Student: The target is an IDEAL domain-containing protein from Macrococcus: MQQLNQNGLEMFIGNLNNLYIELLIEDAMRENQKREYQQLIEESLLNHNEQDFLLYTTALKKLEAI

The starting antibody Fv, numbered sequentially along each chain, is: VH: EVQLQQSGTVLARPGTSVKMSCKASGYIFTSRPIHWVKQRPGQGLEWIGSINPSNGNTNYKQKFKGKAKLTAVTSASTAYMEVNSLTNEDSAVYYCTRESFLMHFAYWGQGTLVTVSA VL: DIQMTQTTSSLSASLGDRVTIGCRASQDILKFLNWYQQKPDGAVRLLIYYASYLQSGVPSRFSGSGSGTHFSLTISNLEQEDIGTYFCHQYLKDPPTFGSGTKLEIK

This is the structural model for those sequences.
């Protein structure tokens, strides 16, 4: 009983730590990709390229989800 | 270590339903969506839909709306898929997979074989 | 729906070879493309994500390249364990879709 509760707690803490590390890595990837698409969106507006604007906006929205 | 353990092979009659399971371990079950993928024999992979275990929200490919039903029981760390009104077209291996970042399917179950025959 | 095309359905190569598997998207998907390996027993694993990033635990002899509509998976120094079927997968637009697969056999 106490061993099962302690083992469950260790697994939960380990899972939280792994989630935290995953979220840090994902946040870095997300911000890097978002910056790139924000720049591409700006360029598409300057060039009046509607197809590129919609494509890059779709990408940015996917990165901003969640 | 993230693991997805799927329920065993199902032999079913046309017109019946099957409910299969995907038990997750090694991560916080409610932190990531579970996706389901169909593979007919000798063919490629087809996305069915996803469920967010934290709130039960689902998303389905149009052809599977009303055909497949995704649920999750957070207390059991288990996702389920029910496929109704079975026909020969439903004979396939069904995989569950966990989303990591966006739709990076980094972890897969071993698959559940469903065979529908008269 | 975005159609993913792998024109080579099967491929045979020798140990140590360099193998390239292609994948084409019916519309521009930027770099929103993953590669998966399915072993003969049915086990599936992620190899490459976002066109060119190597998934943790995947050998560096795997690499991905491309953007837009044309993508490649390259396996250098082919090993026996690389037998299986390789799928591309786009996830820019719903529904996410997979290529039909390229089966790799070793002579």
């Amino acid at each position: 009983m106490q061993q099962l509760n302690q083992n469950g707690l260790e697994m939960f803490i380990g899972n939280l730590n792994n989630l935290y590390i995953e979220l840090l890595i994902e946040d870095a990837m997300r911000e890097n990709q978002k910056r790139e698409y924000q720049q591409l969106i700006e360029e598409s507006l300057l060039n009046h390229n509607e197809q590129d604007f919609l494509l890059y906006t779709t990408a940015l929205k996917k990165l901003e989800a969640i | 270590e993230v693991q997805l353990q799927q329920s065993g092979t199902v032999l079913a009659r046309p017109g019946t339903s099957v409910k299969m399971s995907c038990k997750a371990s090694g991560y916080i079950f409610t932190s990531r969506p579970i996706h389901w993928v169909k593979q007919r024999p000798g063919q490629g992979l087809e996305w069915i839909g996803s469920i967010n275990p934290s709130n039960g929200n689902t998303n389905y490919k149009q052809k599977f709306k009303g055909k497949a039903k995704l649920t999750a029981v957070t207390s059991a760390s288990t996702a389920y898929m029910e496929v109704n009104s079975l026909t020969n077209e439903d004979s396939a291996v069904y995989y569950c997979t966990r989303e990591s970042f966006l739709m990076h399917f980094a972890y897969w179950g071993q698959g559940t074989l469903v065979t529908v025959s008269a | 729906d975005i159609q993913m095309t792998q024109t080579t359905s099967s491929l045979s190569a020798s140990l140590g070879d360099r193998v390239t598997i292609g994948c084409r998207a019916s519309q521009d998907i930027l770099k929103f493309l993953n590669w998966y390996q399915q072993k003969p027993d049915g086990a599936v694993r992620l190899l490459i994500y976002y066109a060119s990033y190597l998934q943790s635990g995947v050998p560096s002899r795997f690499s991905g390249s491309g953007s837009g509509t044309h993508f490649s998976l390259t396996i250098s120094n082919l090993e026996q364990e690389d037998i299986g079927t390789y799928f591309c997968h786009q996830y820019l637009k719903d529904p996410p879709t997979f290529g039909s697969g390229t089966k790799l056999e070793i002579k």

Tutor: All structures and binding effects here are computed, and only experiments could confirm them.

Student: With H: and L: marking the antibody's heavy and light chains, and target residues unprefixed, what does H:Arg98→Ser/H:Leu102→Ile do?

Tutor: It is predicted to weaken binding greatly. H:Ser98 cannot keep arginine's salt bridge to Glu22, and H:Ile102 lies against Ile66 instead of Lys62. The antibody shifts, and H:Ile28 leaves Asn15, Leu16 and Leu19. Either change could be responsible. The starting design remains the template, our best so far.

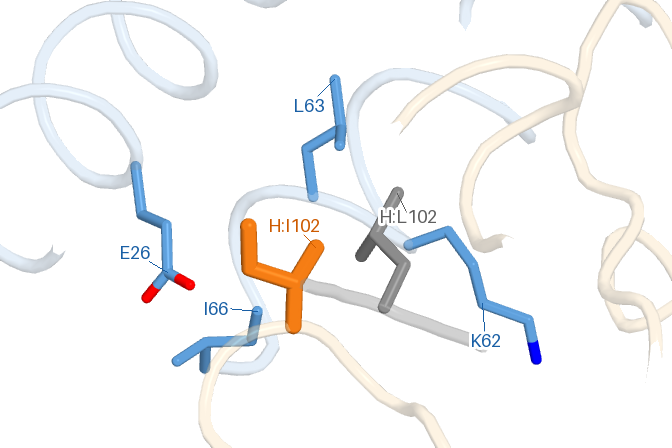
H:Leu102→Ile near Lys62 and Ile66, with the old side chain gray, the new one orange and target residues blue. Here and below, any dashes link polar atoms that lie close in one sampled model; the text counts only contacts that most of the models share.

Student: What about H:Arg32→Tyr/H:Ser100→Ala?

Tutor: The predicted effect is strongly negative. H:Tyr32 meets Leu19, but replaces arginine's salt bridges to Glu22 and Glu26 with hydrogen bonds. Position H:100 only grazes Glu26 either way. Losing a positive charge beside two acids is a plausible cause, though the changes aren't separated.

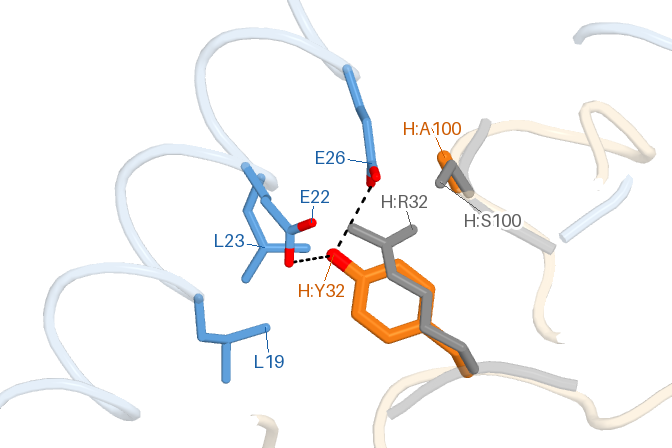
H:Arg32→Tyr/H:Ser100→Ala with Leu19, Glu22 and Glu26.

Student: And L:Leu30→Gln?

Tutor: Binding is predicted to weaken sharply. This CDR-L1 leucine nestles against Tyr37, Leu55 and Tyr56, a hydrophobic patch that probably suits a polar amide poorly. The variant cannot be placed reliably on the target, so its contacts are unknown.

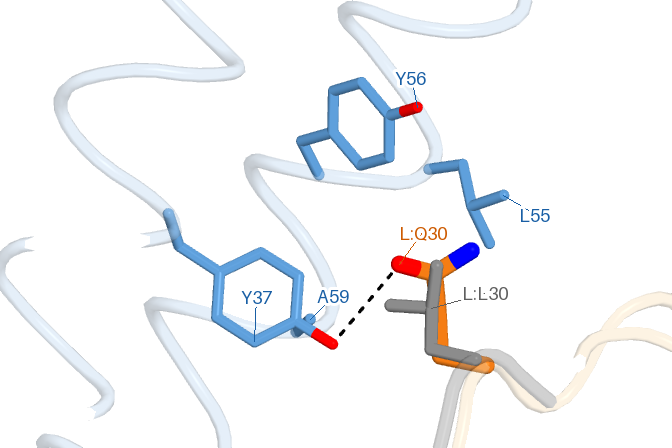
L:Leu30→Gln with Tyr37, Leu55 and Tyr56.

Student: How does L:Tyr49→His fare?

Tutor: Its predicted effect is positive, and it becomes the template. The framework tyrosine rests against Met29, whereas the smaller histidine hardly reaches it. That reduced contact doesn't explain the gain.

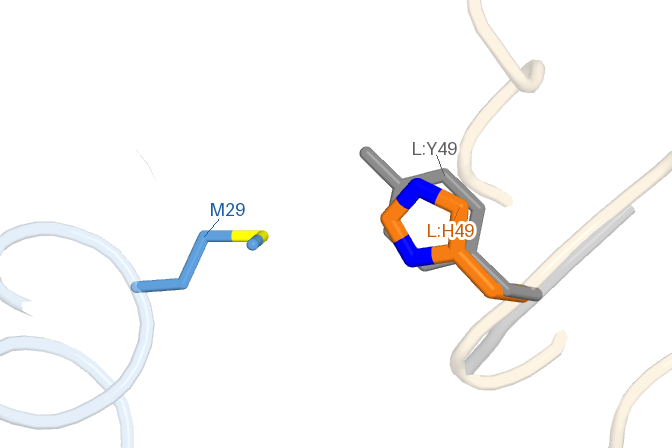
L:Tyr49→His beside Met29.

Student: What happens with H:Gly26→Ser/L:Asp94→Ser?

Tutor: The predicted effect is neutral, so the template stays. Position H:26 skims Asn15 before and after. L:Ser94 gives up aspartate's faint contact with Lys62, and L:Leu92 loses Ala59, apparently at little net cost.

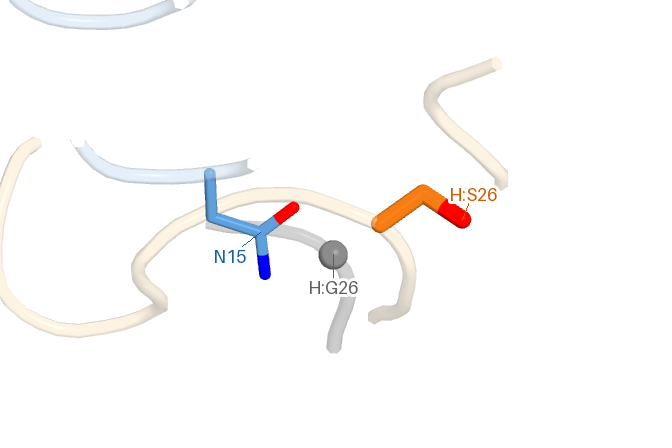
H:Gly26→Ser beside Asn15.

Student: And H:Arg98→Lys?

Tutor: It is predicted to weaken binding greatly. Lysine keeps the charge at the base of CDR-H3 but loses the Glu22 salt bridge, and CDR-H1 contacts with Asn15, Leu16 and Leu19 drop away. Arginine's longer reach and forked tip seem to matter beyond charge alone.

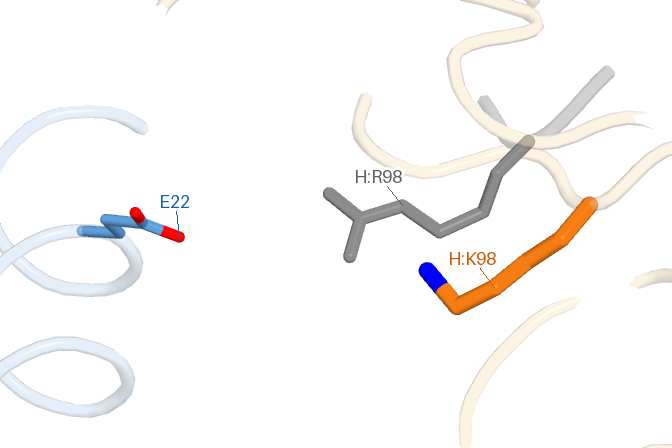
H:Arg98→Lys beside Glu22.

Student: What does H:Phe101→Tyr/L:Phe32→Met do?

Tutor: The predicted effect is negative. H:Tyr101 keeps the ring's contacts with Glu26, Met29 and Arg30, adding hydrogen bonds to Gln33 and the Arg30 backbone. L:Met32 keeps Ala59 and gains Leu63, but loses Tyr37 and Lys62. That loss may outweigh the new bonds, though neither change is isolated.

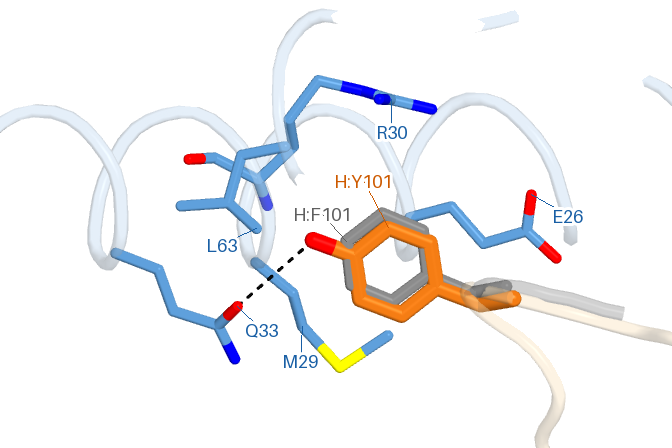
H:Phe101→Tyr with Glu26, Met29, Arg30 and Gln33.

Student: How about L:Lys93→Leu?

Tutor: Predicted binding is essentially unchanged, and the template keeps lysine. Both side chains merely brush Thr58, suggesting that this CDR-L3 position contributes little.

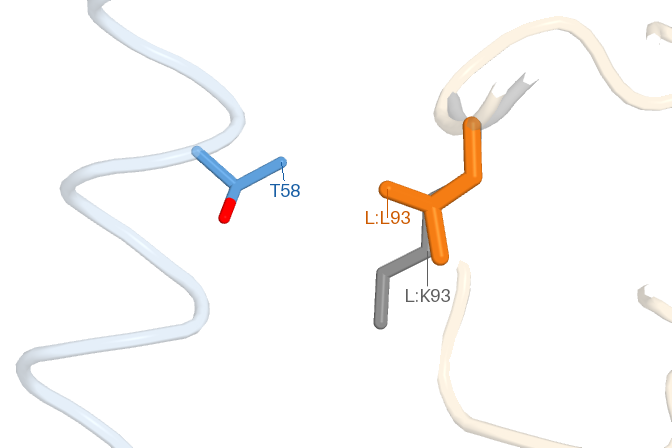
L:Lys93→Leu beside Thr58.

Student: And L:Phe32→Ile?

Tutor: This is predicted to weaken binding. Phenylalanine lies against Tyr37, Ala59 and Lys62, while isoleucine scarcely reaches the first two. H:Arg32 also loses its salt bridges. A short, branched side chain probably cannot span the surface the ring covers.

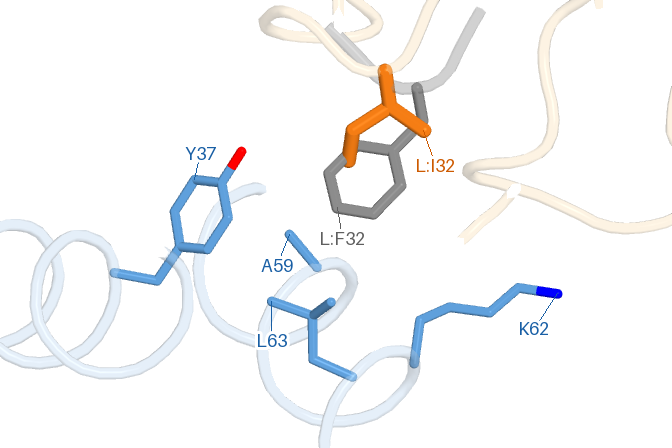
L:Phe32→Ile with Tyr37, Ala59 and Lys62.

Student: What comes of H:Phe101→His/H:Tyr107→Lys?

Tutor: The pair is predicted to strengthen binding, and joins L:His49 in the template. Where phenylalanine contacts Glu26, Met29 and Arg30, H:His101 fits against Leu23, Glu26, Asp27 and Arg30, hydrogen bonding to the last two. The antibody repositions, bringing H:Leu102 onto Glu26, Met29 and Arg30 while shedding CDR-H1 contacts. A small polar ring plausibly suits this charged stretch of helix. Position H:107 has no lasting target contact either way, but could contribute indirectly.

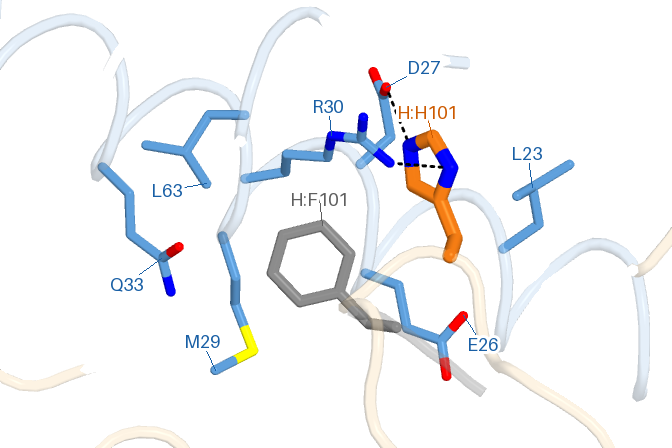
H:Phe101→His with Leu23, Glu26, Asp27 and Arg30.

Student: What about H:Leu102→Phe?

Tutor: The predicted effect is strongly negative. Phenylalanine keeps Arg30 but trades Glu26 and Met29 for Leu63, and H:His101 loses Leu23 and Asp27. The bulkier ring may dislodge its neighbour.

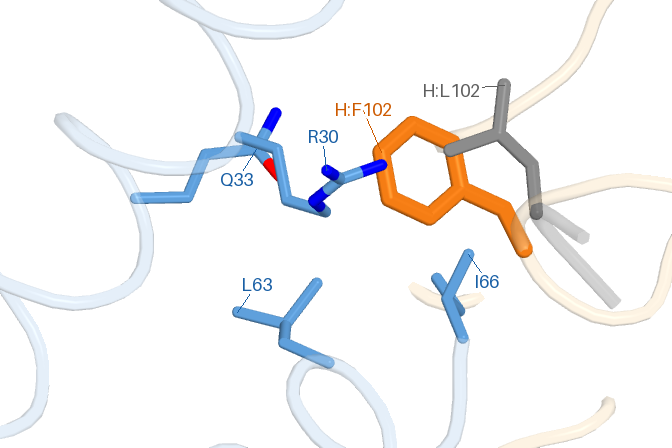
H:Leu102→Phe near Arg30 and Leu63, with the old binder overlaid on the new pose.

Student: And H:Leu102→His?

Tutor: Binding is predicted to weaken greatly. Histidine leaves leucine's site to hydrogen bond with Lys62 and touch Ala65. The antibody moves, and H:His101 loses Leu23, Glu26 and its bond to Asp27. Neither ring seems to fit where leucine does.

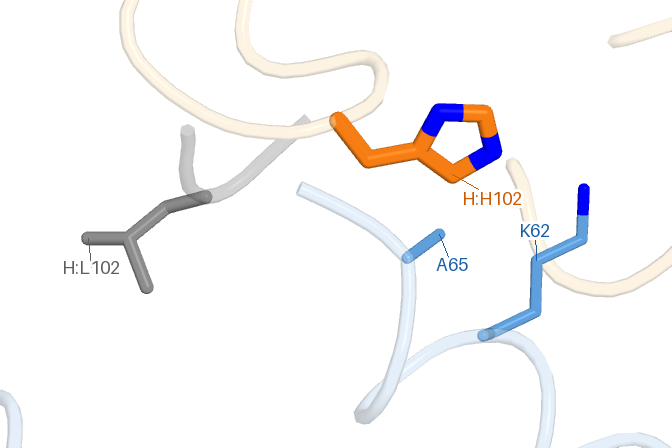
H:Leu102→His near Lys62 and Ala65, with the old binder overlaid on the new pose.

Student: What does L:Phe32→Ile do on this template?

Tutor: Its predicted effect is again negative. Packing across Tyr37, Ala59, Lys62 and Leu63 dwindles to glancing contact with Tyr37 and Ala59. Despite new contacts elsewhere, H:His101 loses its Asp27 bond, so the phenylalanine may help position the heavy chain too.

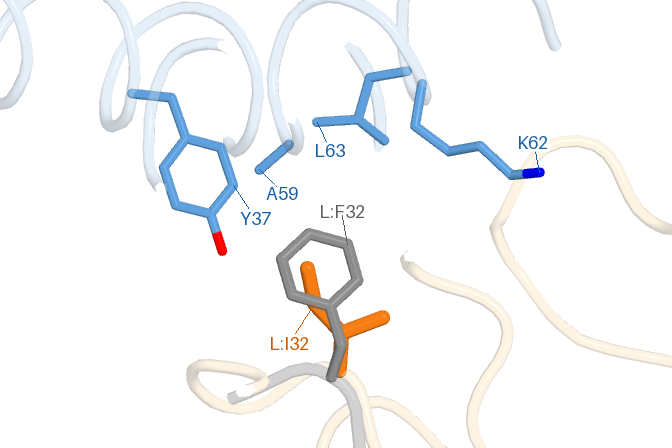
L:Phe32→Ile with Tyr37, Ala59, Lys62 and Leu63.

Student: How does H:Ser100→Arg fare?

Tutor: It is predicted to weaken binding severely. Arginine forms a salt bridge with Glu26, which serine only grazes, but H:His101 comes away from Leu23 and Asp27. The new charge pair apparently costs a more valuable arrangement next door.

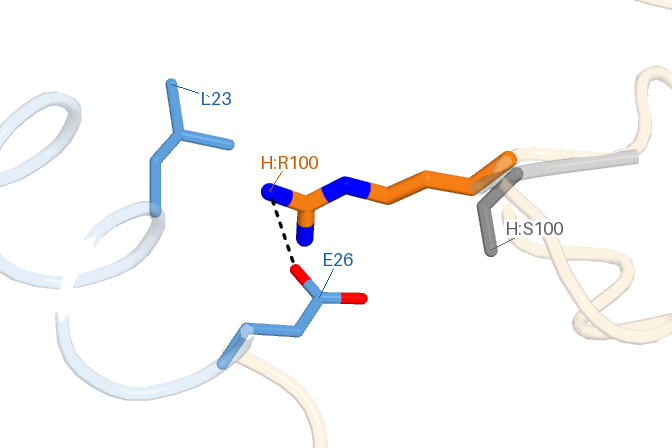
H:Ser100→Arg near Leu23 and Glu26, with the old binder overlaid on the new pose.

Student: And L:Leu30→Met?

Tutor: The predicted effect is strongly negative. Methionine retains Tyr37, Leu55 and Tyr56 and adds Ala59, so the contacts don't account for it. Perhaps leucine's branched shape matters, since both methionine and glutamine are more flexible.

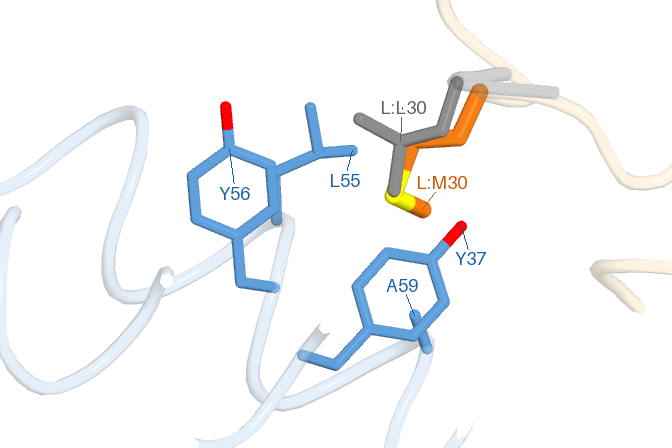
L:Leu30→Met with Tyr37, Leu55, Tyr56 and Ala59.

Student: What happens with L:Tyr50→Leu?

Tutor: That is predicted to weaken binding greatly. This CDR-L2 tyrosine leans on Gln33 and hydrogen bonds to Tyr37. Leucine does neither, just skimming Met29, and H:His101 loses packing and a hydrogen bond at Arg30.

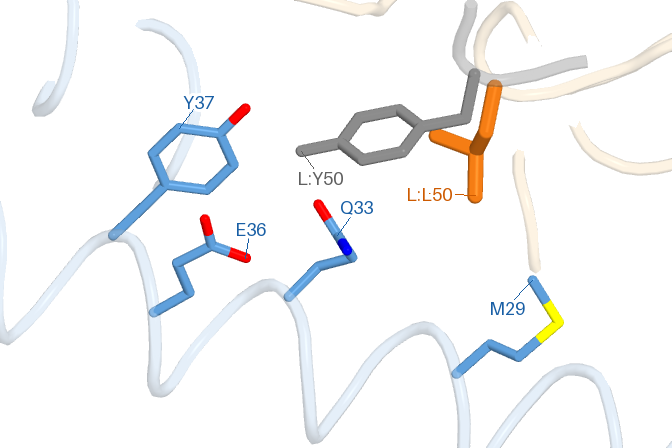
L:Tyr50→Leu with Met29, Gln33 and Tyr37.

Student: How about H:His101→Phe/H:His104→Gln?

Tutor: Here the predicted effect is negative. Phenylalanine returns to Glu26, Met29 and Arg30 without histidine's hydrogen bonds, and position H:104 loses a marginal Glu26 contact. The antibody shifts, restoring H:Ile28's contacts but pulling H:Leu102 from its site. This fits a useful role for H:His101, though the accompanying change prevents a firm attribution.

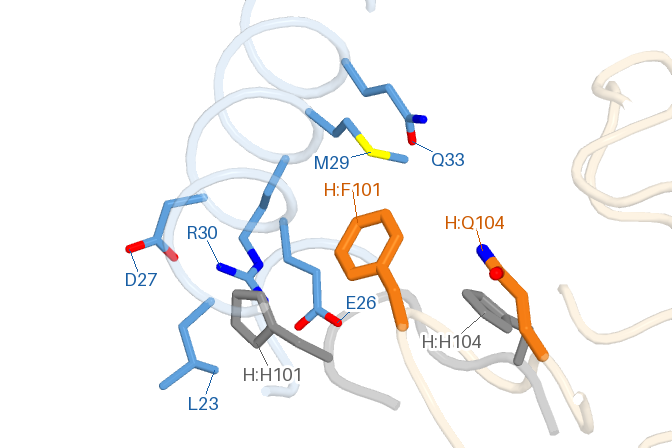
H:His101→Phe/H:His104→Gln with Glu26, Asp27, Met29 and Arg30.

Student: And L:Tyr50→Trp?

Tutor: It is predicted to weaken binding. Tryptophan lies against Gln33 and Tyr37 but lacks tyrosine's hydrogen bond. The penalty is smaller than with leucine, suggesting that both the aromatic ring and the hydroxyl count.

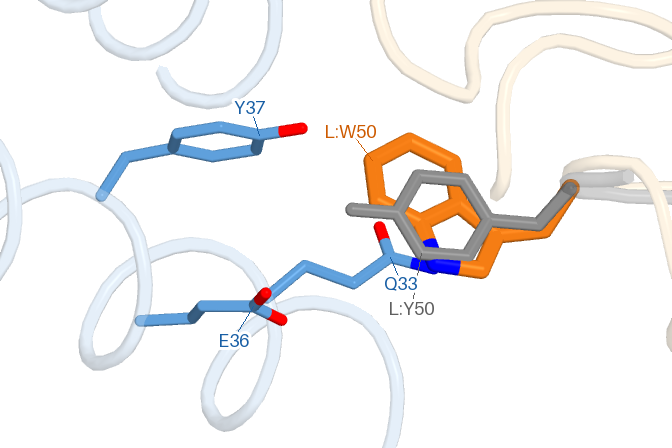
L:Tyr50→Trp with Gln33 and Tyr37.

Student: Which design comes out best overall?

Tutor: The predictions favor the template carrying L:Tyr49→His/H:Phe101→His/H:Tyr107→Lys, whose interface is modelled with confidence: VH: EVQLQQSGTVLARPGTSVKMSCKASGYIFTSRPIHWVKQRPGQGLEWIGSINPSNGNTNYKQKFKGKAKLTAVTSASTAYMEVNSLTNEDSAVYYCTRESHLMHFAKWGQGTLVTVSA VL: DIQMTQTTSSLSASLGDRVTIGCRASQDILKFLNWYQQKPDGAVRLLIHYASYLQSGVPSRFSGSGSGTHFSLTISNLEQEDIGTYFCHQYLKDPPTFGSGTKLEIK

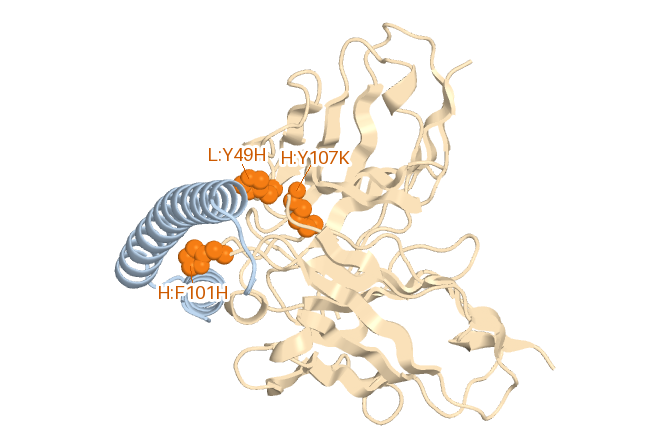
The final complex, with the target pale blue, the binder pale orange and side chains differing from the start as orange spheres.

Student: So what does this target want from a binder?

Tutor: Along the helix from Leu23 to Arg30, the predictions favor a small hydrogen-bonding ring, H:His101, beside an aliphatic H:Leu102. Around Tyr37 and the helix from Leu55 to Leu63, they favor branched, hydrophobic L:Leu30, aromatic L:Phe32, and the ring and hydroxyl of L:Tyr50. Lys62 is held by the L:Tyr91 backbone and a salt bridge from L:Asp94. Histidine is preferred to tyrosine at L:49, for unclear reasons.

They argue against rings at H:102, arginine at H:100, flexible replacements at L:30, and removing the rings at L:32 or L:50. In the earlier pose they also favor H:Arg98 and probably H:Arg32 facing the target's glutamates, although those salt bridges are absent from the final interface. An added contact is a poor trade when it unsettles H:His101.